# Nanobody variants against a DUF2188 protein

The target is a DUF2188 domain-containing protein from Erythrobacteraceae.

Target sequence: MHQYCLVTRDAGGKQVAEIEFECLSIAGALDKAKTRLRGSKAELYEDGRPVCSMELVAHTGAWLIGSP

Starting nanobody, numbered sequentially along the chain: QVQLQESGGGLVQAGGSLRLSCAASGHTGLPFAMGWFRQAPGKEREFVGAISMIGLKTSYADSVKDRFTISRDNAKNTVYLEMNNLKPEDTAVYYCAAGLRLGSGYTSESDYDYWGQGTQVTVSS

This is the structural model for those sequences.
Amino acid sequence: MHQYCLVTRDAGGKQVAEIEFECLSIAGALDKAKTRLRGSKAELYEDGRPVCSMELVAHTGAWLIGSP
Amino acid sequence: QVQLQESGGGLVQAGGSLRLSCAASGHTGLPFAMGWFRQAPGKEREFVGAISMIGLKTSYADSVKDRFTISRDNAKNTVYLEMNNLKPEDTAVYYCAAGLRLGSGYTSESDYDYWGQGTQVTVSS
């Protein structure tokens, strides 16, 4: 069981949400994170360490997952 | 293994201000919460305030609300307690604590995994 934190940001880089949860793996954490995305950018932390970034692709509503 | 080192304690006159610092080391990730507690002589240790991992969420004991401010600098892995309008009843040993587990409110000592040794704050009348 790992401790996750999802930090979301608006287009100007302002932090807009800090959402904590537990999951067994990063795959499960990404599934939970997708339902909570807002703003235009996000970072996922596992046990206090950044593990991936997420960015809203303009005009599509889709989120691109990348390296932290 | 996280090590916490408080600094900034001392003697200050009533109505004065003081800033405490707490540097975290030995752990490469950010704590989910950092908290401040205090213990006056002959009293139980009590909650002062807490701050979330990126600082969007803060909480304070009613006795210090509007006088104390918690902030953190994650680049330095350091948390601060800015104390204003100090009163003699604020005299205590102040402890920094780090919570690495998901907690419900971080107002209880059991929410925290690591503790500093404490720094003395004395407010003279």

All structures and binding effects here are model predictions, and experiments might show something different.

## Variant 1

What does p.Leu102Asp do in the nanobody's CDR3?

It is predicted to diminish binding. Neither the starting design nor the variant can be placed reliably on the target, so contacts cannot explain the cost of trading a hydrophobic side chain for an acidic one.

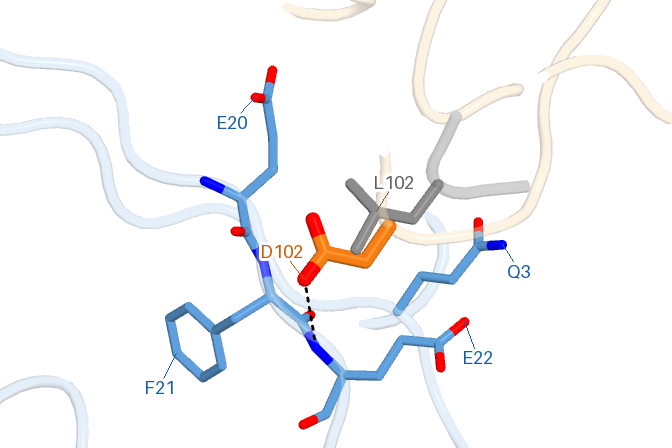
The p.Leu102Asp mutation near target Gln3, Glu20, Phe21 and Glu22, with the old side chain gray, the new one orange and target residues blue. These views use one predicted model apiece and draw its polar contacts as dashes; the discussion ignores those that don't recur across predictions.

## Variant 2

How does p.Phe32Leu in CDR1 fare together with p.Leu56Ala in CDR2?

The pair is computed to be unfavorable. Both mutations shrink hydrophobic side chains, but the binding mode remains uncertain and neither can be singled out.

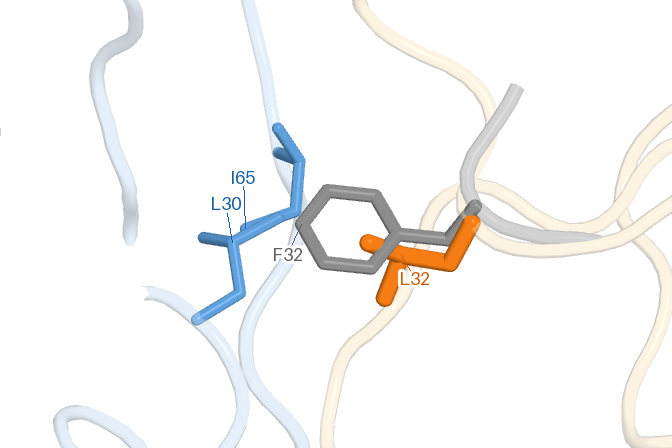
The p.Phe32Leu mutation near target Leu30 and Ile65, with the old binder laid onto the new pose.

## Variant 3

What follows from p.Leu102Val?

This mutation is predicted to boost binding and becomes part of the parent sequence, the best design so far. A well-defined complex emerges, in which Val102 makes a backbone hydrogen bond to target Gln3 and rests against Gln3, Glu20, Phe21 and Glu22. Valine is compact and favors an extended backbone, which may suit these target strands.

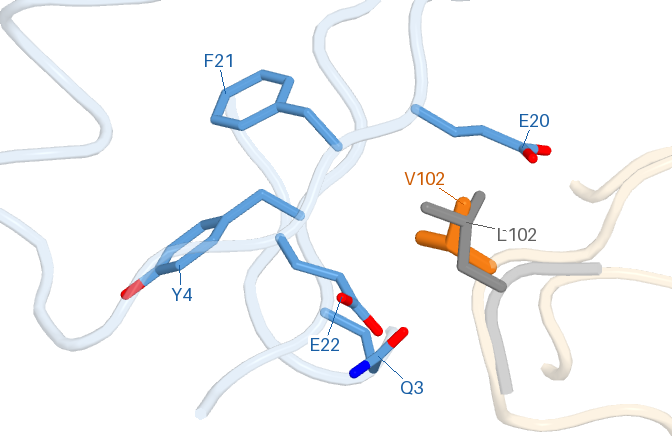
The p.Leu102Val mutation beside target Gln3, Tyr4, Glu20, Phe21 and Glu22.

## Variant 4

What happens with p.Gly55His in CDR2 and p.Gly103Val in CDR3?

Together they are predicted to be strongly deleterious. In the parent sequence, Gly55 grazes target Glu18 and Gly103 grazes Glu20, while the variant has no reliable placement. Added side chains could crowd the interface or restrict the loops, though either mutation might be responsible.

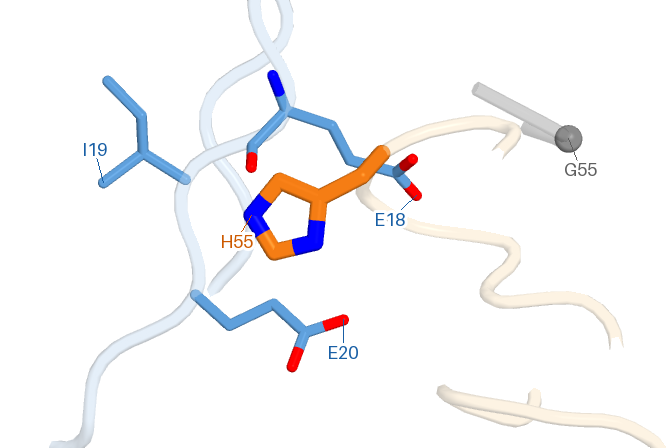
The p.Gly55His mutation near target Glu18, Ile19 and Glu20, with the variant laid onto the earlier pose.

## Variant 5

What is the effect of p.Leu30Lys with p.Phe32Asp in CDR1?

Binding is predicted to diminish sharply, and the defined complex is lost. Binder Leu30 lies against target Gly48, their backbones hydrogen-bonded, while Phe32 contacts Gln3, Tyr4, Cys5, Glu20 and Asp47. Both mutations put charge in place of hydrophobic surface, and Asp32 may also be repelled by the target's acidic residues.

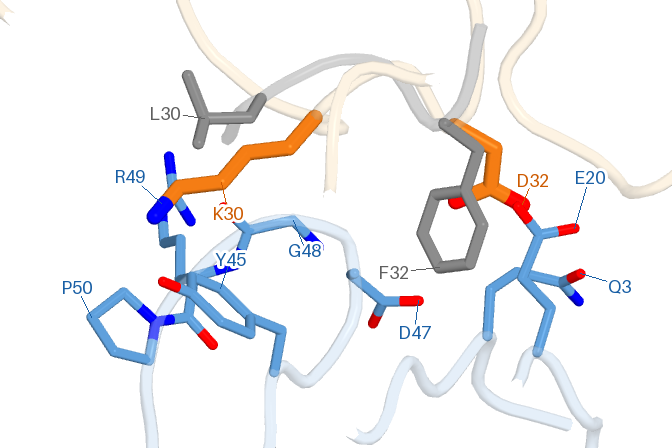
The p.Phe32Asp and p.Leu30Lys mutations near target Gln3, Glu20, Tyr45 and Asp47 to Pro50, with the variant laid onto the earlier pose.

## Variant 6

How do p.Thr28Ile and p.Gly29His in CDR1 compare with the parent sequence?

They are computed to be unfavorable. Thr28 brushes target Arg49, whereas Ile28 finds no lasting partner. His29 leans on Gly48 and Arg49, which Gly29 only skims, but binder Phe32 loses contact with target Asp47. The extra bulk may shift CDR1, offsetting the closer local fit.

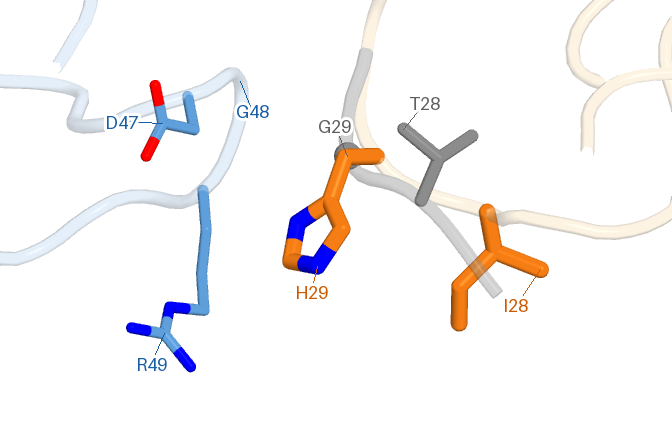
The p.Gly29His and p.Thr28Ile mutations beside target Asp47, Gly48 and Arg49.

## Variant 7

What comes of combining p.Leu56Val and p.Val102Phe?

The combination is computed to be highly unfavorable. Leu56 sits against target Gln15, Ala17 and Glu18, and Val102 holds the Gln3 site, but the variant cannot be positioned with confidence. Valine may be too short at 56, phenylalanine too large at 102, or both.

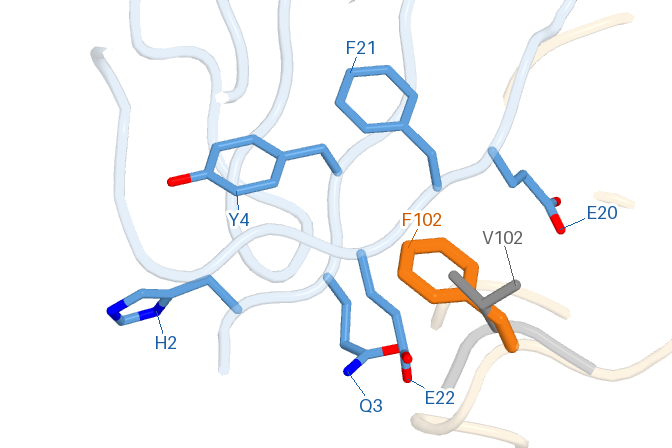
The p.Val102Phe mutation near target His2 to Tyr4 and Glu20 to Glu22, with the variant laid onto the earlier pose.

## Variant 8

How does CDR2 respond to p.Ile54Ala and p.Leu56Met?

The pair is predicted to be beneficial, and both enter the parent sequence. Ala54 keeps isoleucine's contacts with target Val7 and Glu18 and its backbone hydrogen bond to Glu18, and now meets Gln15 through a backbone hydrogen bond. Met56 retains leucine's contacts, reaches Val16 and gains a backbone hydrogen bond to Glu18. A smaller residue alongside a flexible one may let the loop settle closer to the strand, although their contributions cannot be separated.

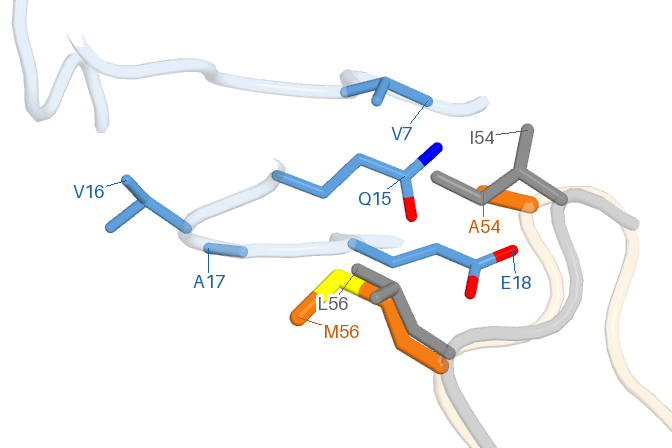
The p.Leu56Met and p.Ile54Ala mutations beside target Val7 and Gln15 to Glu18.

## Variant 9

What does p.Gly55Val do on its own?

It is predicted to diminish binding greatly. Gly55 makes only glancing contact with target Glu18, yet replacing it leaves no dependable complex. Glycine may permit a turn or close approach that larger residues cannot, which also fits the histidine in variant 4.

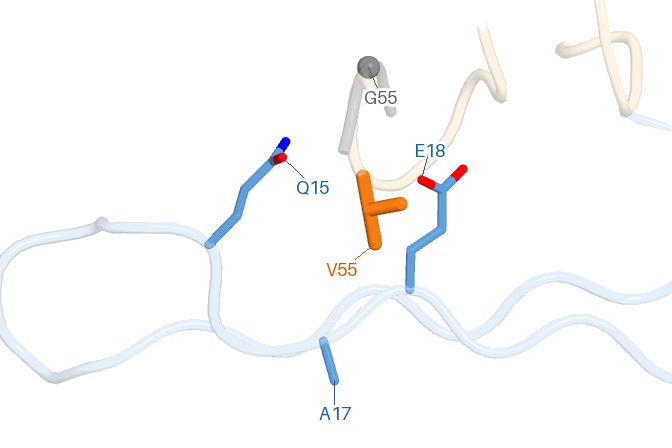
The p.Gly55Val mutation near target Gln15, Ala17 and Glu18, with the variant laid onto the earlier pose.

## Variant 10

What results from p.Leu30Ile with p.Val102Leu?

The predicted effect is severely deleterious. The backbone bond from binder Leu30 to target Gly48 and the Val102 contacts around Gln3 give way to an uncertain binding mode. Restoring Leu102 undoes the gain of variant 3 and may suffice as an explanation, leaving the effect of Ile30 unknown.

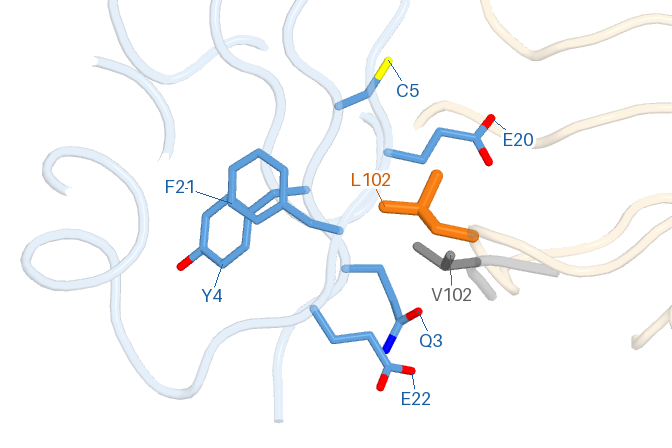
The p.Val102Leu mutation near target Gln3 to Cys5 and Glu20 to Glu22, with the variant laid onto the earlier pose.

## Variant 11

How do p.Ala54Val in CDR2 and p.Arg101Lys in CDR3 fare?

They are computed to be very unfavorable, with no trustworthy placement. In the parent sequence, Ala54 nestles against target Val7 and Glu18, and Arg101 against Gln3. Simple crowding at 54 is a doubtful explanation, since the larger isoleucine fits in an earlier parent sequence, and lysine preserves the charge at 101. The contacts leave this result unexplained.

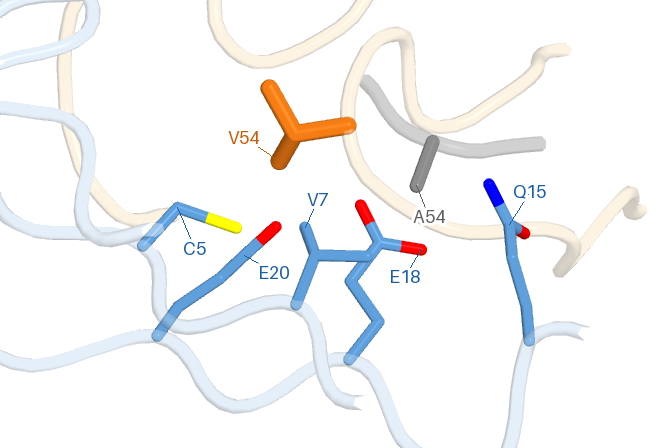
The p.Ala54Val mutation near target Cys5, Val7, Gln15, Glu18 and Glu20, with the variant laid onto the earlier pose.

## Variant 12

What is the outcome of p.Val102Arg?

Arginine here is predicted to diminish binding. It keeps the backbone hydrogen bond to target Gln3 and touches Glu20 and Glu22, but forms no salt bridge with them. Valine's snug contact with Gln3 and Phe21 disappears, and binder Phe32 loses target Asp47. Shape appears to matter more here than complementary charge.

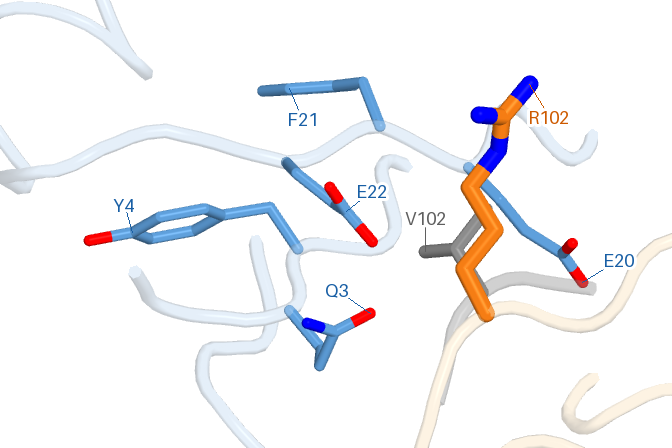
The p.Val102Arg mutation beside target Gln3, Tyr4, Glu20, Phe21 and Glu22.

## Variant 13

What do p.Met53Leu in CDR2 and p.Gly103Arg in CDR3 bring?

They are predicted to boost binding, and both are carried forward. Leu53 keeps methionine's contact with target Tyr45 and its backbone hydrogen bond to Glu18, but loses Cys5. Arg103 has no persistent target contact, whereas glycine grazes Glu20. Elsewhere, binder Lys57 gains a salt bridge with target Glu20, so the benefit may be indirect and cannot be assigned to either mutation.

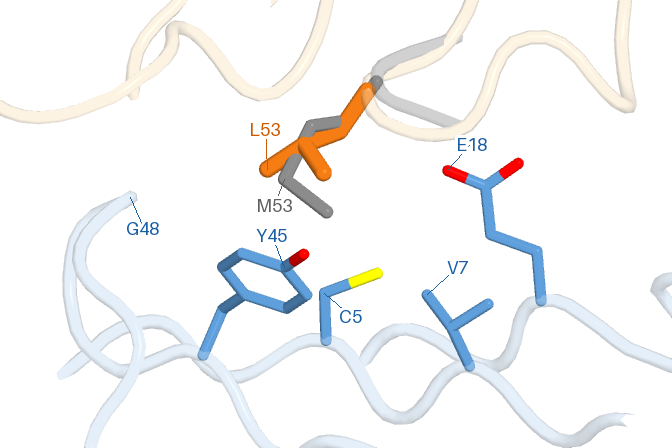
The p.Met53Leu mutation beside target Cys5, Val7, Glu18, Tyr45 and Gly48.

## Variant 14

How does the current parent sequence take p.Met56Val with p.Val102Phe?

The pair is predicted to be strongly deleterious. Val56 still touches target Gln15 and Glu18 but loses Val16, Ala17 and the backbone hydrogen bond to Glu18. Phe102 remains hydrogen-bonded to Gln3 and in contact with Glu20, Phe21 and Glu22, yet no longer nestles against Gln3. Both sites lose contacts, supporting the poor fit inferred in variant 7.

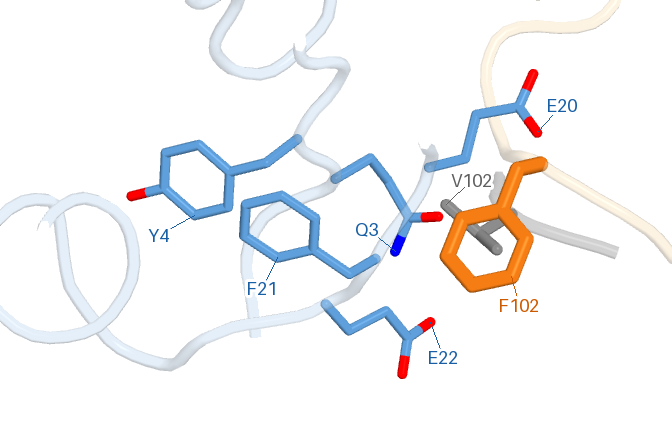
The p.Val102Phe mutation beside target Gln3, Tyr4, Glu20, Phe21 and Glu22.

## Variant 15

What does p.Phe32Leu do by itself?

It is computed to be favorable and joins the parent sequence. Phenylalanine presses on target Gln3, Tyr4, Cys5, Glu20 and Asp47, whereas leucine only brushes Gln3, Cys5 and Glu20. Meanwhile, binder Leu53 gains contact with target Cys5, suggesting that the smaller residue lets CDR2 seat better. The loss in variant 2 may therefore reflect Ala56 or the different background.

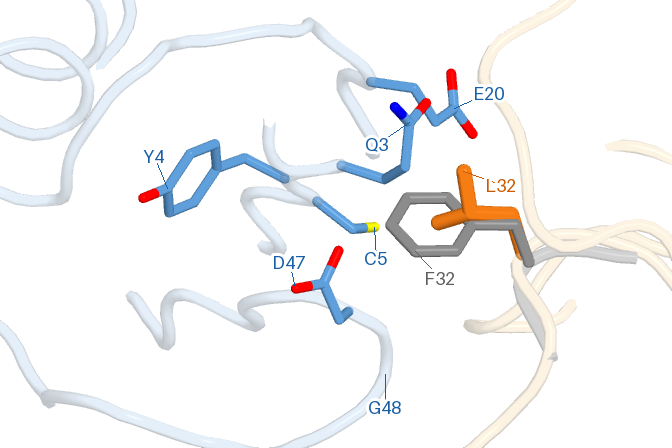
The p.Phe32Leu mutation beside target Gln3 to Cys5, Glu20, Asp47 and Gly48.

## Variant 16

What is the effect of p.Arg101Tyr?

It is predicted to be neutral, so the parent sequence keeps arginine. Both side chains lie against target Gln3, suggesting that this contact does not require a positive charge.

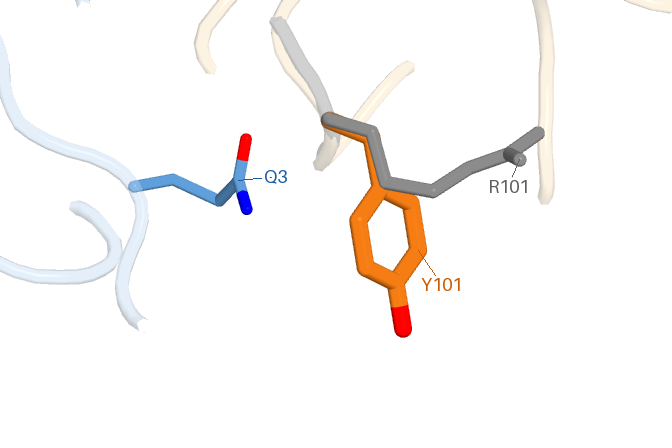
The p.Arg101Tyr mutation beside target Gln3.

## Variant 17

What follows from p.Leu53Gln?

Predicted binding diminishes steeply. Leu53 rests on target Cys5 and Tyr45, with a backbone hydrogen bond to Glu18, but the variant has no reliable binding mode. Since methionine and leucine both fit, glutamine's polar amide probably suits this hydrophobic patch poorly.

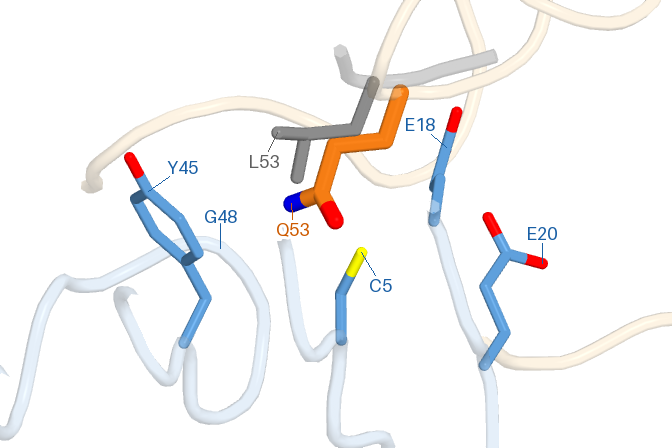
The p.Leu53Gln mutation near target Cys5, Glu18, Glu20, Tyr45 and Gly48.

## What the predictions favor

The best design is variant 15, which carries p.Phe32Leu, p.Met53Leu, p.Ile54Ala, p.Leu56Met, p.Leu102Val and p.Gly103Arg. It is predicted to bind far better than the starting nanobody, through a confidently modelled interface.

Final sequence: QVQLQESGGGLVQAGGSLRLSCAASGHTGLPLAMGWFRQAPGKEREFVGAISLAGMKTSYADSVKDRFTISRDNAKNTVYLEMNNLKPEDTAVYYCAAGLRVRSGYTSESDYDYWGQGTQVTVSS

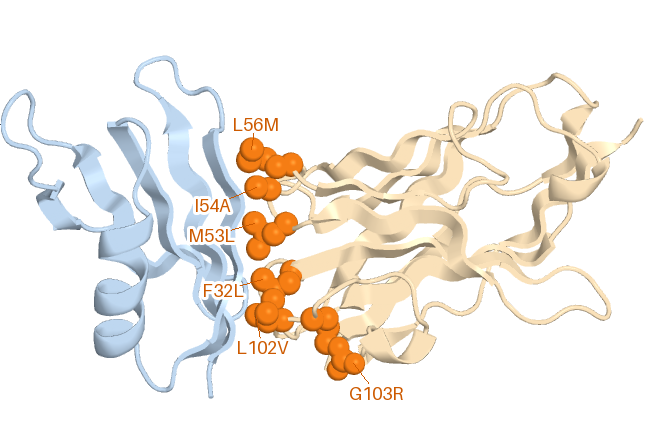
The final complex, with the target pale blue, the binder pale orange and side chains that differ from the start as orange spheres.

The predictions favor a CDR2 that lies closely along target Gln15 to Glu20. Binder Ser52, Leu53, Ala54, Met56 and Lys57 all hydrogen-bond with target Glu18, and Lys57 supplies the positive charge for Glu20. Position 53 wants a hydrophobic side chain against target Cys5 and Tyr45, and position 55 wants glycine. Small Ala54 and long, flexible Met56 are favored as a pair.

In CDR3, compact Val102 is preferred against target Gln3 and Glu20 to Glu22, while position 101 accepts arginine or tyrosine. In CDR1, Leu30 holds the backbone of target Gly48, and leucine is favored over phenylalanine at 32.

The predictions argue against a polar residue at 53, replacing Gly55, and larger or charged residues at 102. Mutations tested only in pairs also counsel caution about charge at 30 and 32, added bulk at 28 and 29, and shortening 56.